Side-chain edits in a minibinder against a Rhodospirillaceae enoyl-CoA hydratase

The target is enoyl-CoA hydratase from a Rhodospirillaceae bacterium.

Target sequence: MFTLASLRKPTIAAVQGSAFGGGVGLIAACDIAVAAREAEFALTEVKLGVLPAAVGPYVVSAMGPRQATRYMLTGERFGADRAAEIGLITEVVDQGQVLPRALEFAEILKNNGPKAMAEVKNLVRYVVGHERDEALMAQTAGHIARVRASSEGREGLAAFLEKRTPNWVRK

Starting minibinder: DDNTVIVIRIEGDPARLTPHFIGDDGTDIFSMSNPDADDPASSSAFQRRFLSRLKALSENPAARRALIRELRRR

Structure prediction before any mutation:
Amino acid sequence: MFTLASLRKPTIAAVQGSAFGGGVGLIAACDIAVAAREAEFALTEVKLGVLPAAVGPYVVSAMGPRQATRYMLTGERFGADRAAEIGLITEVVDQGQVLPRALEFAEILKNNGPKAMAEVKNLVRYVVGHERDEALMAQTAGHIARVRASSEGREGLAAFLEKRTPNWVRK
Amino acid sequence: DDNTVIVIRIEGDPARLTPHFIGDDGTDIFSMSNPDADDPASSSAFQRRFLSRLKALSENPAARRALIRELRRR
Repeated sequence: MFTLASLRKPTIAAVQGSAFGGGVGLIAACDIAVAAREAEFALTEVKLGVLPAAVGPYVVSAMGPRQATRYMLTGERFGADRAAEIGLITEVVDQGQVLPRALEFAEILKNNGPKAMAEVKNLVRYVVGHERDEALMAQTAGHIARVRASSEGREGLAAFLEKRTPNWVRK
Repeated sequence: DDNTVIVIRIEGDPARLTPHFIGDDGTDIFSMSNPDADDPASSSAFQRRFLSRLKALSENPAARRALIRELRRR
């Protein structure tokens, strides 16, 4: 799961059907998750007398400690709409639309600066791991300054001012 | 730089799941089935192997594009 969560490229889960245990962890480690309306989820480890330790950090990050505690303790099933309400799933669609919708998200993201998107993922991970204080504010300010000064940041600004498409956008 | 987005299609038995790395055009680049899905330790090792291969291909655009072209000829 760490390998997936730390990838620089954006990741989209196209959740075609139901997922239990480690499958929920795989989904939670993706940046975006689209699920079929009929999909159900469960963290079933407690029913076997074990716990979801390997996936726990990603599940807690996705749905927060209150909801993660409920579903990790009960092992109960929950539907796609509930999963979206609590943050495990980004968007719920009809069964035949899962892969098409995931590819639509991919198309949106492909128009964005690839290095900037990687740094957005770093920013989100950093902020979650730190207190909201002056040190965090200084770190995030330094982060945007470095990105703005990069070759990609300069290209993005130049393209905007010149009213043209940035060079990273595929035809 | 490569602006590729990683799409993982997840299907199959909810307890053992089959992940698929999907290309930009919807091409199914590769998938892995866990041969010992009843063992939780096997599932973790299996997912690590899938993600390692996905990471390697995601970081090599030329290899990924070549593989997609080869798969389309089938």

All structures and outcomes here are computed, and none has been measured experimentally.

(1) The first candidate makes Val5Leu in the starting design, where this loop valine rests against the target's Pro10, Ile12, Ala106 and Leu109. If the edit goes ahead, the parent, meaning the best design so far, is predicted to remain the better binder. Leucine reaches target Lys110 but leaves Ile12, and binder Asn3 loses two hydrogen bonds. The longer side chain may fit this hydrophobic patch less closely.

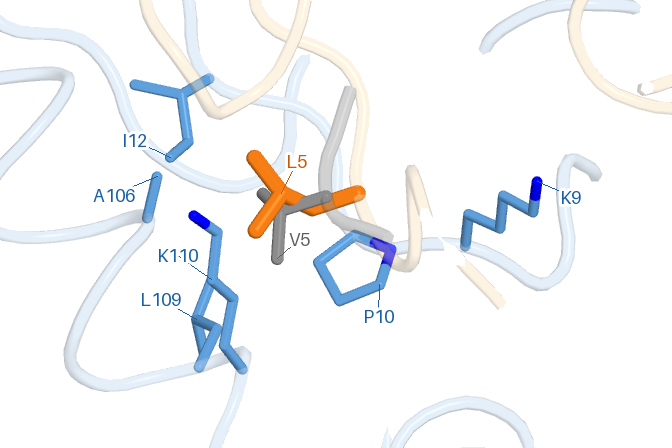
Val5Leu beside target Pro10, Ile12, Ala106, Leu109 and Lys110, with the old side chain gray, the new one orange and target residues blue. Here and below, any dashes link polar atoms that lie close in one sampled model; a bond that most other predictions lack is treated as absent in the text.

(2) Val5Ile is combined with Ile8Phe and Glu11Phe. In the binder's first strand, Ile8 contacts target Leu4 and forms backbone hydrogen bonds with Ile12 and Ala14, while Glu11 grazes Gln16. Where these edits are made, predicted affinity slips. Ile5 keeps the valine's partners and adds target Lys110, Phe8 adds Thr11 and Cys30, and Phe11 makes only glancing contact. The added bulk may be unwelcome, but no single edit can be blamed.

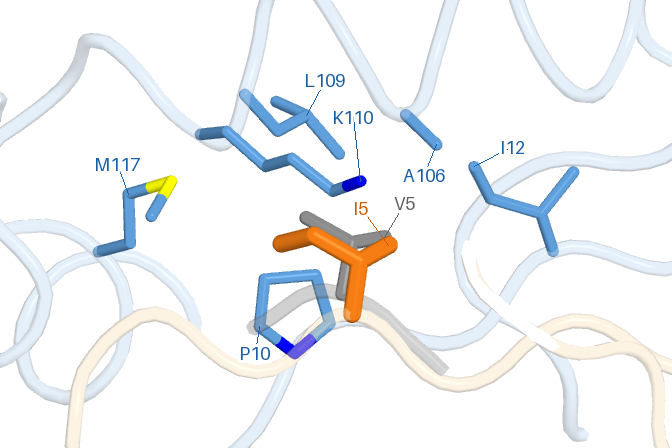
Val5Ile with target Pro10, Ile12, Ala106, Leu109, Lys110 and Met117.

(3) This candidate carries Pro35Glu in a loop, with Ser44Glu and Gln47Ile in the first helix. Pro35 and Ser44 have no lasting target contact, and Gln47 brushes target Met1, Gly22, Gly23 and Leu26. The edits are predicted to strengthen binding, and all three pass into the new parent. Ile47 settles against target Met1 and Gly22, Glu44 meets Ala54, and Glu35 stays clear. Isoleucine plausibly suits this nonpolar surface better than an amide does, although its share of the gain is not isolated.

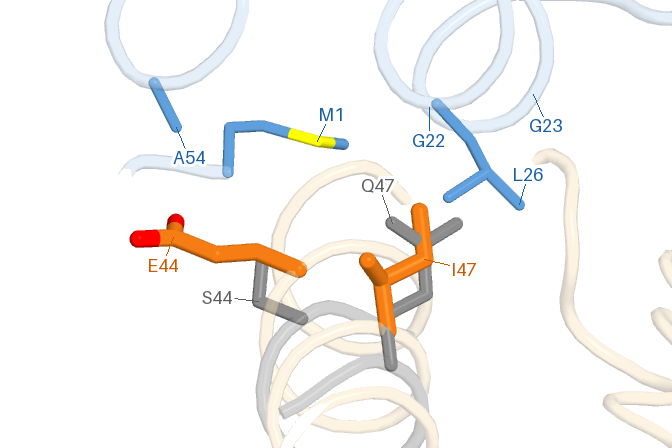
Gln47Ile and Ser44Glu with target Met1, Gly22, Gly23, Leu26 and Ala54.

(4) Val7Thr, Leu17Phe and Ser58Pro alter residues that respectively touch target Ile12, touch Gly23 and make a backbone hydrogen bond with Lys9. The variant is expected to bind much less well. Thr7 only skims the target, Phe17 adds Gly22, and Pro58 loses the hydrogen bond. A hydroxyl on a hydrophobic patch and a proline in a helix are both plausible costs.

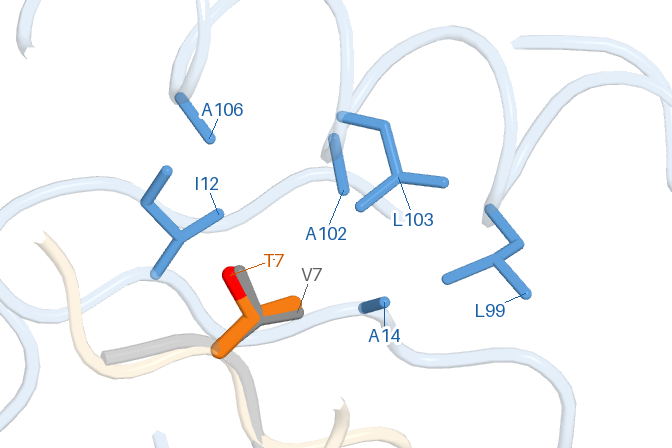
Val7Thr with target Ile12, Ala14, Leu99, Ala102, Leu103 and Ala106.

(5) Next come Asn3Leu, Arg9Leu and Pro14Gly. Asn3 has a backbone hydrogen bond with target Lys9; Arg9 lies against Ala14, Gln16 and Leu99 and hydrogen-bonds to Gln16; Pro14 rests on Phe20. If these edits go ahead, the parent is predicted to be outperformed, so all three are kept. Leu3 retains the backbone bond, Leu9 touches only target Ala14, and Gly14 bonds to the backbone of Ser18. Glycine's flexibility may help the loop follow the target strand, but the three effects cannot be separated.

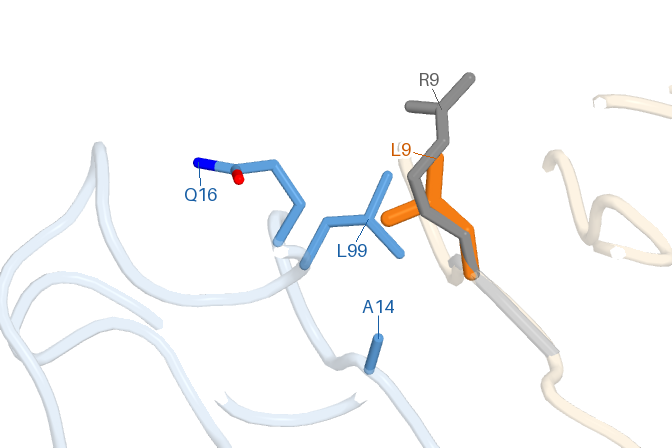
Arg9Leu with target Ala14, Gln16 and Leu99.

(6) Ile10Lys replaces a strand residue whose backbone pairs with target Ala14, Gln16 and Gly17 and whose side chain sits against Val15, Leu26 and Ile27. Where this edit is made, computed affinity falls steeply. The binder shifts on the target, and Lys10 keeps only a faint contact with target Gly17. Burying a charge among aliphatic side chains is probably too costly, and the local strand pairing is lost along with the packing.

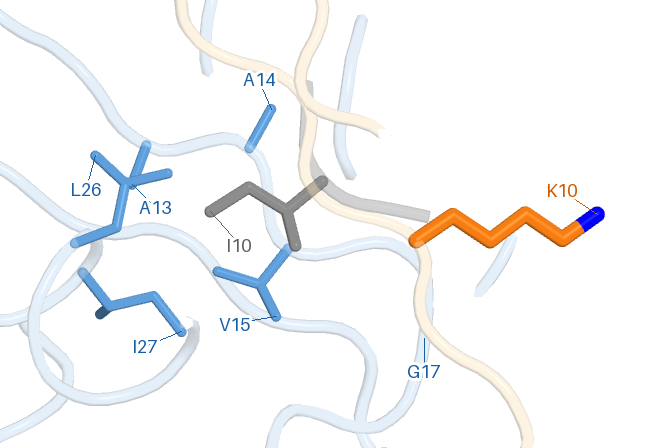
Ile10Lys with target Ala14, Val15, Gly17, Leu26 and Ile27.

(7) Ile10Met changes the same residue, which in the parent still lies against target Val15, Leu26 and Ile27. The edit leaves predicted binding about unchanged, and isoleucine stays. Methionine preserves the backbone pairing and the contacts with target Leu26 and Ile27, exchanging Val15 for Gly23. The pocket appears to tolerate a different shape when the side chain remains hydrophobic.

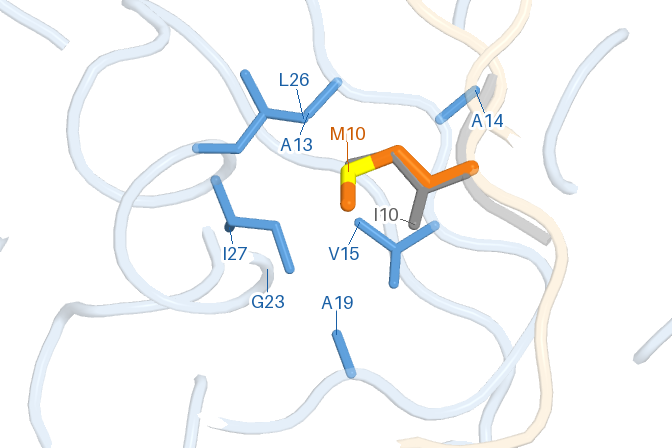
Ile10Met with target Val15, Ala19, Gly23, Leu26 and Ile27.

(8) Ile8Phe now appears alone, at the strand position that contacts target Leu4 and pairs with Ile12 and Ala14. This variant is expected to bind far more weakly. The ring again reaches target Thr11 and Cys30 with its backbone bonds intact, but binder Ile6 loses its packing against Lys9 and Thr11, and binder Leu9 leaves Ala14. Both candidates containing Phe8 fall behind, suggesting that the ring is too bulky here.

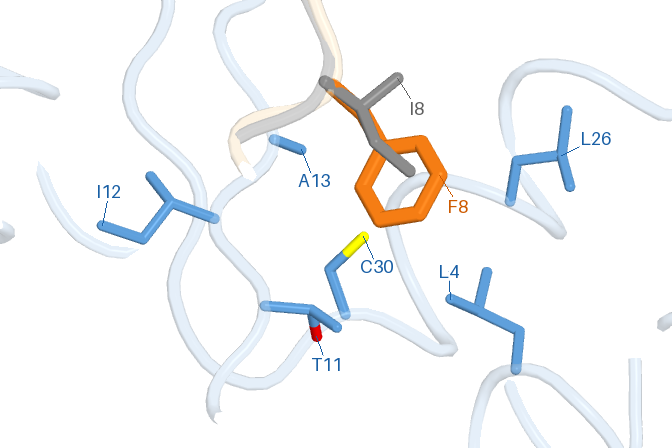
Ile8Phe with target Leu4, Thr11, Ile12, Leu26 and Cys30.

(9) Asp2Leu replaces a residue near the binder's N-terminus that forms a salt bridge with target Lys9. If the edit goes ahead, the parent is predicted to be much the better binder. Leu2 merely brushes target Arg170, and binder Ile6 and Ile8 lose side-chain contacts. An acid probably suits these basic surroundings, where leucine offers no complementary charge.

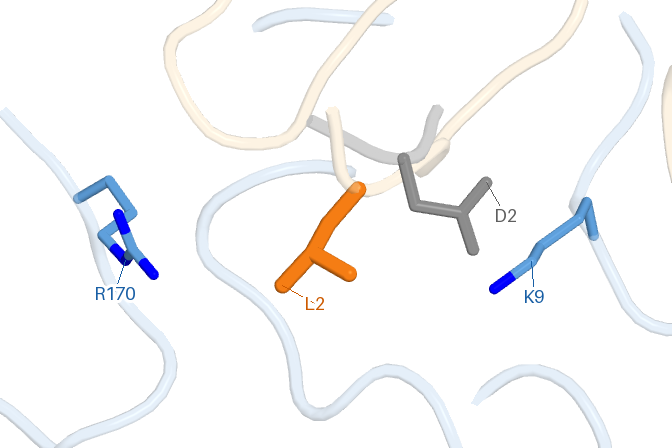
Asp2Leu with target Lys9 and Arg170.

(10) Thr4Val exchanges a hydroxyl for a methyl group on a loop residue lying against target Lys110. Where it is made, modelled affinity declines. Valine keeps that contact, while binder Ile6 loses packing and binder Ile10 loses its backbone bond to target Gly17. The local contacts do not explain the result, though a polar group may be preferable beside a lysine.

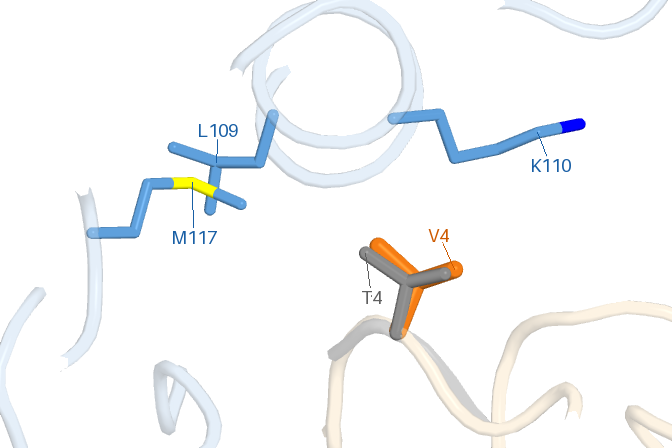
Thr4Val with target Leu109, Lys110 and Met117.

(11) Ile10Gly, Gly14Ile and Leu17Asp are made together. Ile10 occupies the pocket at target Val15, Leu26 and Ile27, Gly14 bonds to the backbone of Ser18, and Leu17 touches Gly23. The edits are predicted to weaken binding severely. No reliable placement of the binder emerges, so new contacts cannot be described. Emptying the pocket, stiffening the loop and replacing a hydrophobic contact with a charge could each contribute.

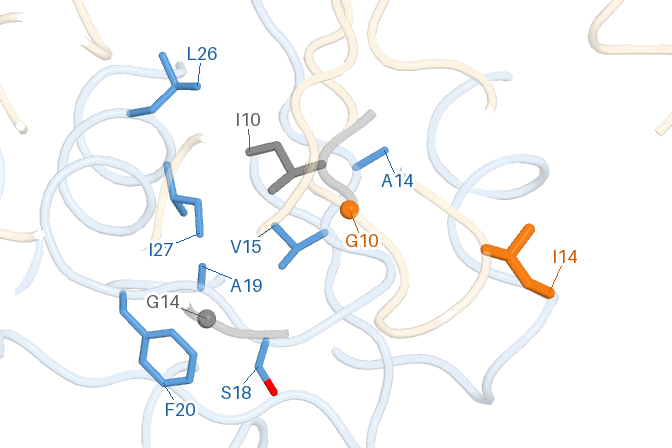
Ile10Gly and Gly14Ile with target Val15, Ser18, Phe20, Leu26 and Ile27.

(12) Ile10Leu changes the same pocket residue, alongside Gly26Asp and Lys55Arg. Binder Gly26 grazes target Leu103, and Lys55 lies along Thr3 and Leu7 from the first helix. The variant is expected to bind considerably worse. Leu10 reproduces the isoleucine's contacts, whereas neither Asp26 nor Arg55 holds a steady one. Suspicion therefore falls on the latter two edits, without clearing leucine.

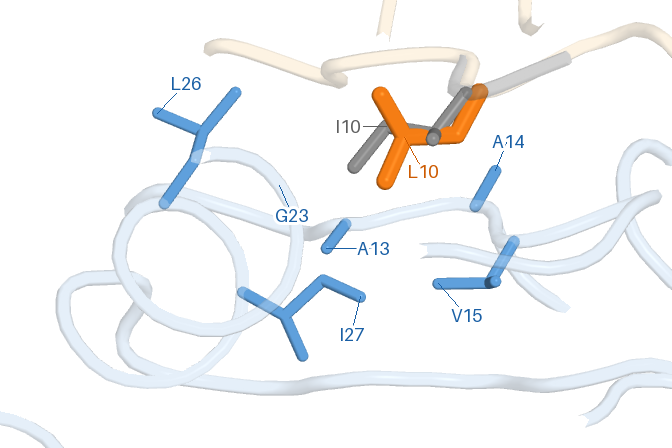
Ile10Leu with target Val15, Gly23, Leu26 and Ile27.

(13) Thr4Val and Val7Thr return with Glu11Asp, at positions that touch target Lys110, Ile12 and Gln16 respectively. If these edits go ahead, the parent is predicted to remain well ahead. Val4 and Thr7 keep their partners, and Asp11 hydrogen-bonds to target Gln16. The losses at binder Ile6 and Ile10 seen with Thr4Val alone recur. The larger penalty may reflect a polar Thr7 against target Ile12, or the shortened acid at position 11.

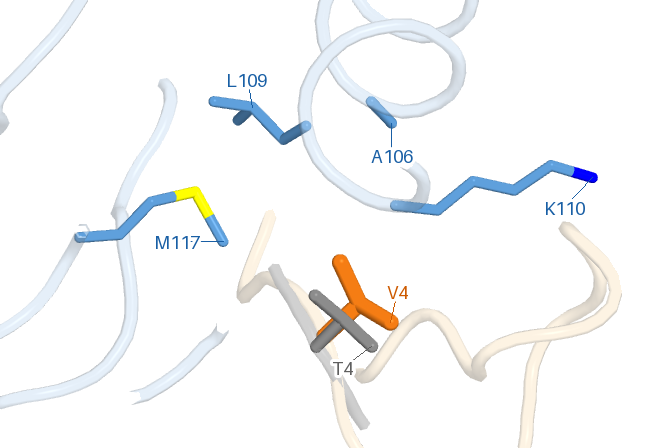
Thr4Val with target Ala106, Leu109, Lys110 and Met117.

(14) This candidate joins Ile10Arg, Leu17Phe and Leu54Ile. Ile10 fills its hydrophobic pocket, Leu17 meets target Gly23, and Leu54 lightly touches Leu7. Where the three edits are made, predicted affinity drops sharply. The binder moves, Phe17 still meets target Gly23, and neither Arg10 nor Ile54 keeps a stable contact. The resemblance to Ile10Lys points to the charge at position 10 as a likely cause.

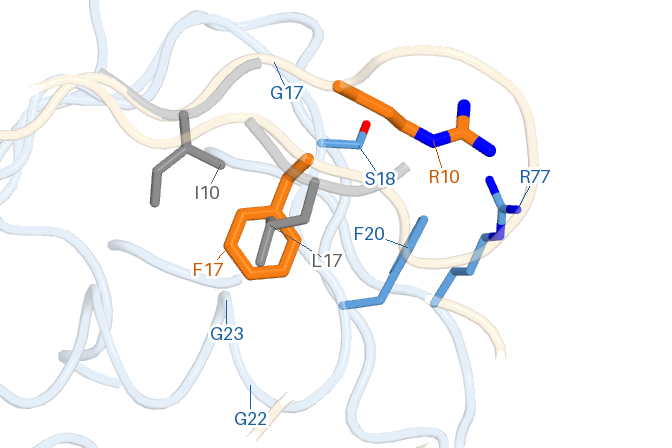
Ile10Arg and Leu17Phe, with the old binder laid onto the new pose, near target Gly17, Ser18, Phe20, Gly22, Gly23 and Arg77.

(15) Leu9Glu, Glu44Gln and Lys55Glu replace residues that contact target Ala14, Ala54, and the Thr3 and Leu7 pair, respectively. The edits are predicted to weaken binding greatly. The pose changes: Glu9 trades target Ala14 for a hydrogen bond to Gln16, Gln44 disengages, and Glu55 scarcely reaches Leu7. The new polar bond apparently cannot offset the packing lost across strand and helix.

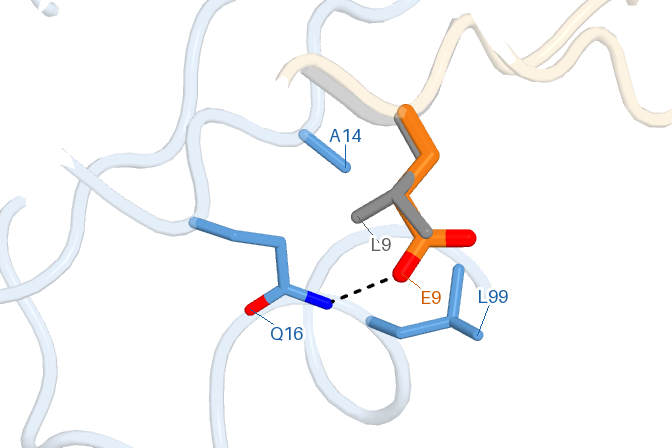
Leu9Glu with target Ala14, Gln16 and Leu99.

(16) Asp36Gly removes a side chain from a loop position with no persistent target contact. The variant is expected to bind better, and the edit is kept. Gly36 also stays off the target, but binder Asp1 gains a salt bridge with target Lys9 and binder Thr4 a hydrogen bond to Arg170. The contacts offer no direct explanation; greater loop freedom or the loss of a charge might act indirectly.

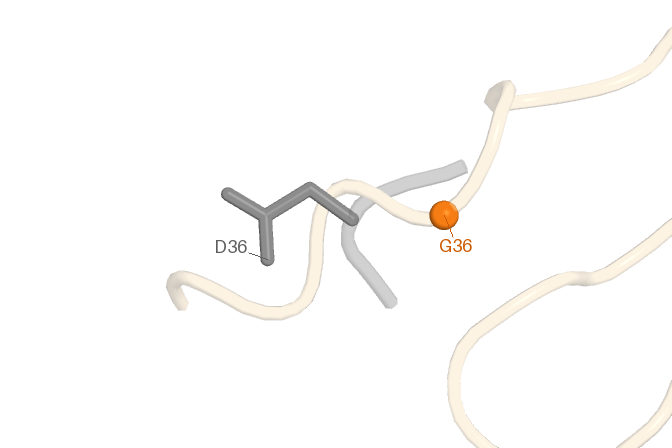
Asp36Gly, with no target residue close enough to be drawn.

The best design overall is this last candidate, which carries Asn3Leu, Arg9Leu, Pro14Gly, Pro35Glu, Asp36Gly, Ser44Glu and Gln47Ile. It is predicted to bind far better than the starting design, through a confidently modelled interface.

Final sequence: DDLTVIVILIEGDGARLTPHFIGDDGTDIFSMSNEGADDPASSEAFIRRFLSRLKALSENPAARRALIRELRRR

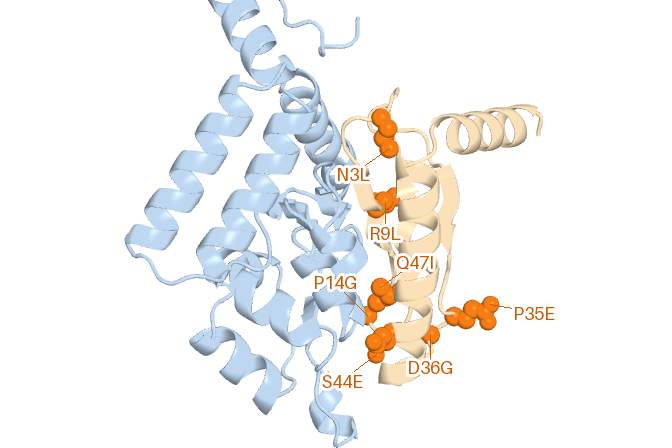
The whole final complex, with the target pale blue, the binder pale orange and side chains that differ from the start as orange spheres.

The predictions favor a binder whose first strand and flanking loop pair with the target backbone from Pro10 to Phe20, supported by moderately sized aliphatic side chains. On the binder, these are valine at 5 and 7 beside target Ile12, isoleucine at 6 against Lys9 and Thr11, isoleucine at 8 against Leu4, and isoleucine or methionine at 10 against Leu26 and Ile27. The target's basic residues Lys9, Lys110 and Arg170 appear best met by acidic or polar partners, here binder Asp1, Asp2, Thr4 and Asp24. The first helix adds Ile47, Leu51 and Lys55 against the target's N-terminal residues. Binder Leu9, Gly14, Glu44 and Ile47 are favored only as members of combined edits.

The predictions most clearly disfavor a positive charge at binder position 10, phenylalanine at 8 and leucine in place of Asp2, and less strongly leucine at 5 or valine at 4. Thr7, Phe17 and replacements of Lys55 also warrant caution, although each occurs only alongside other edits.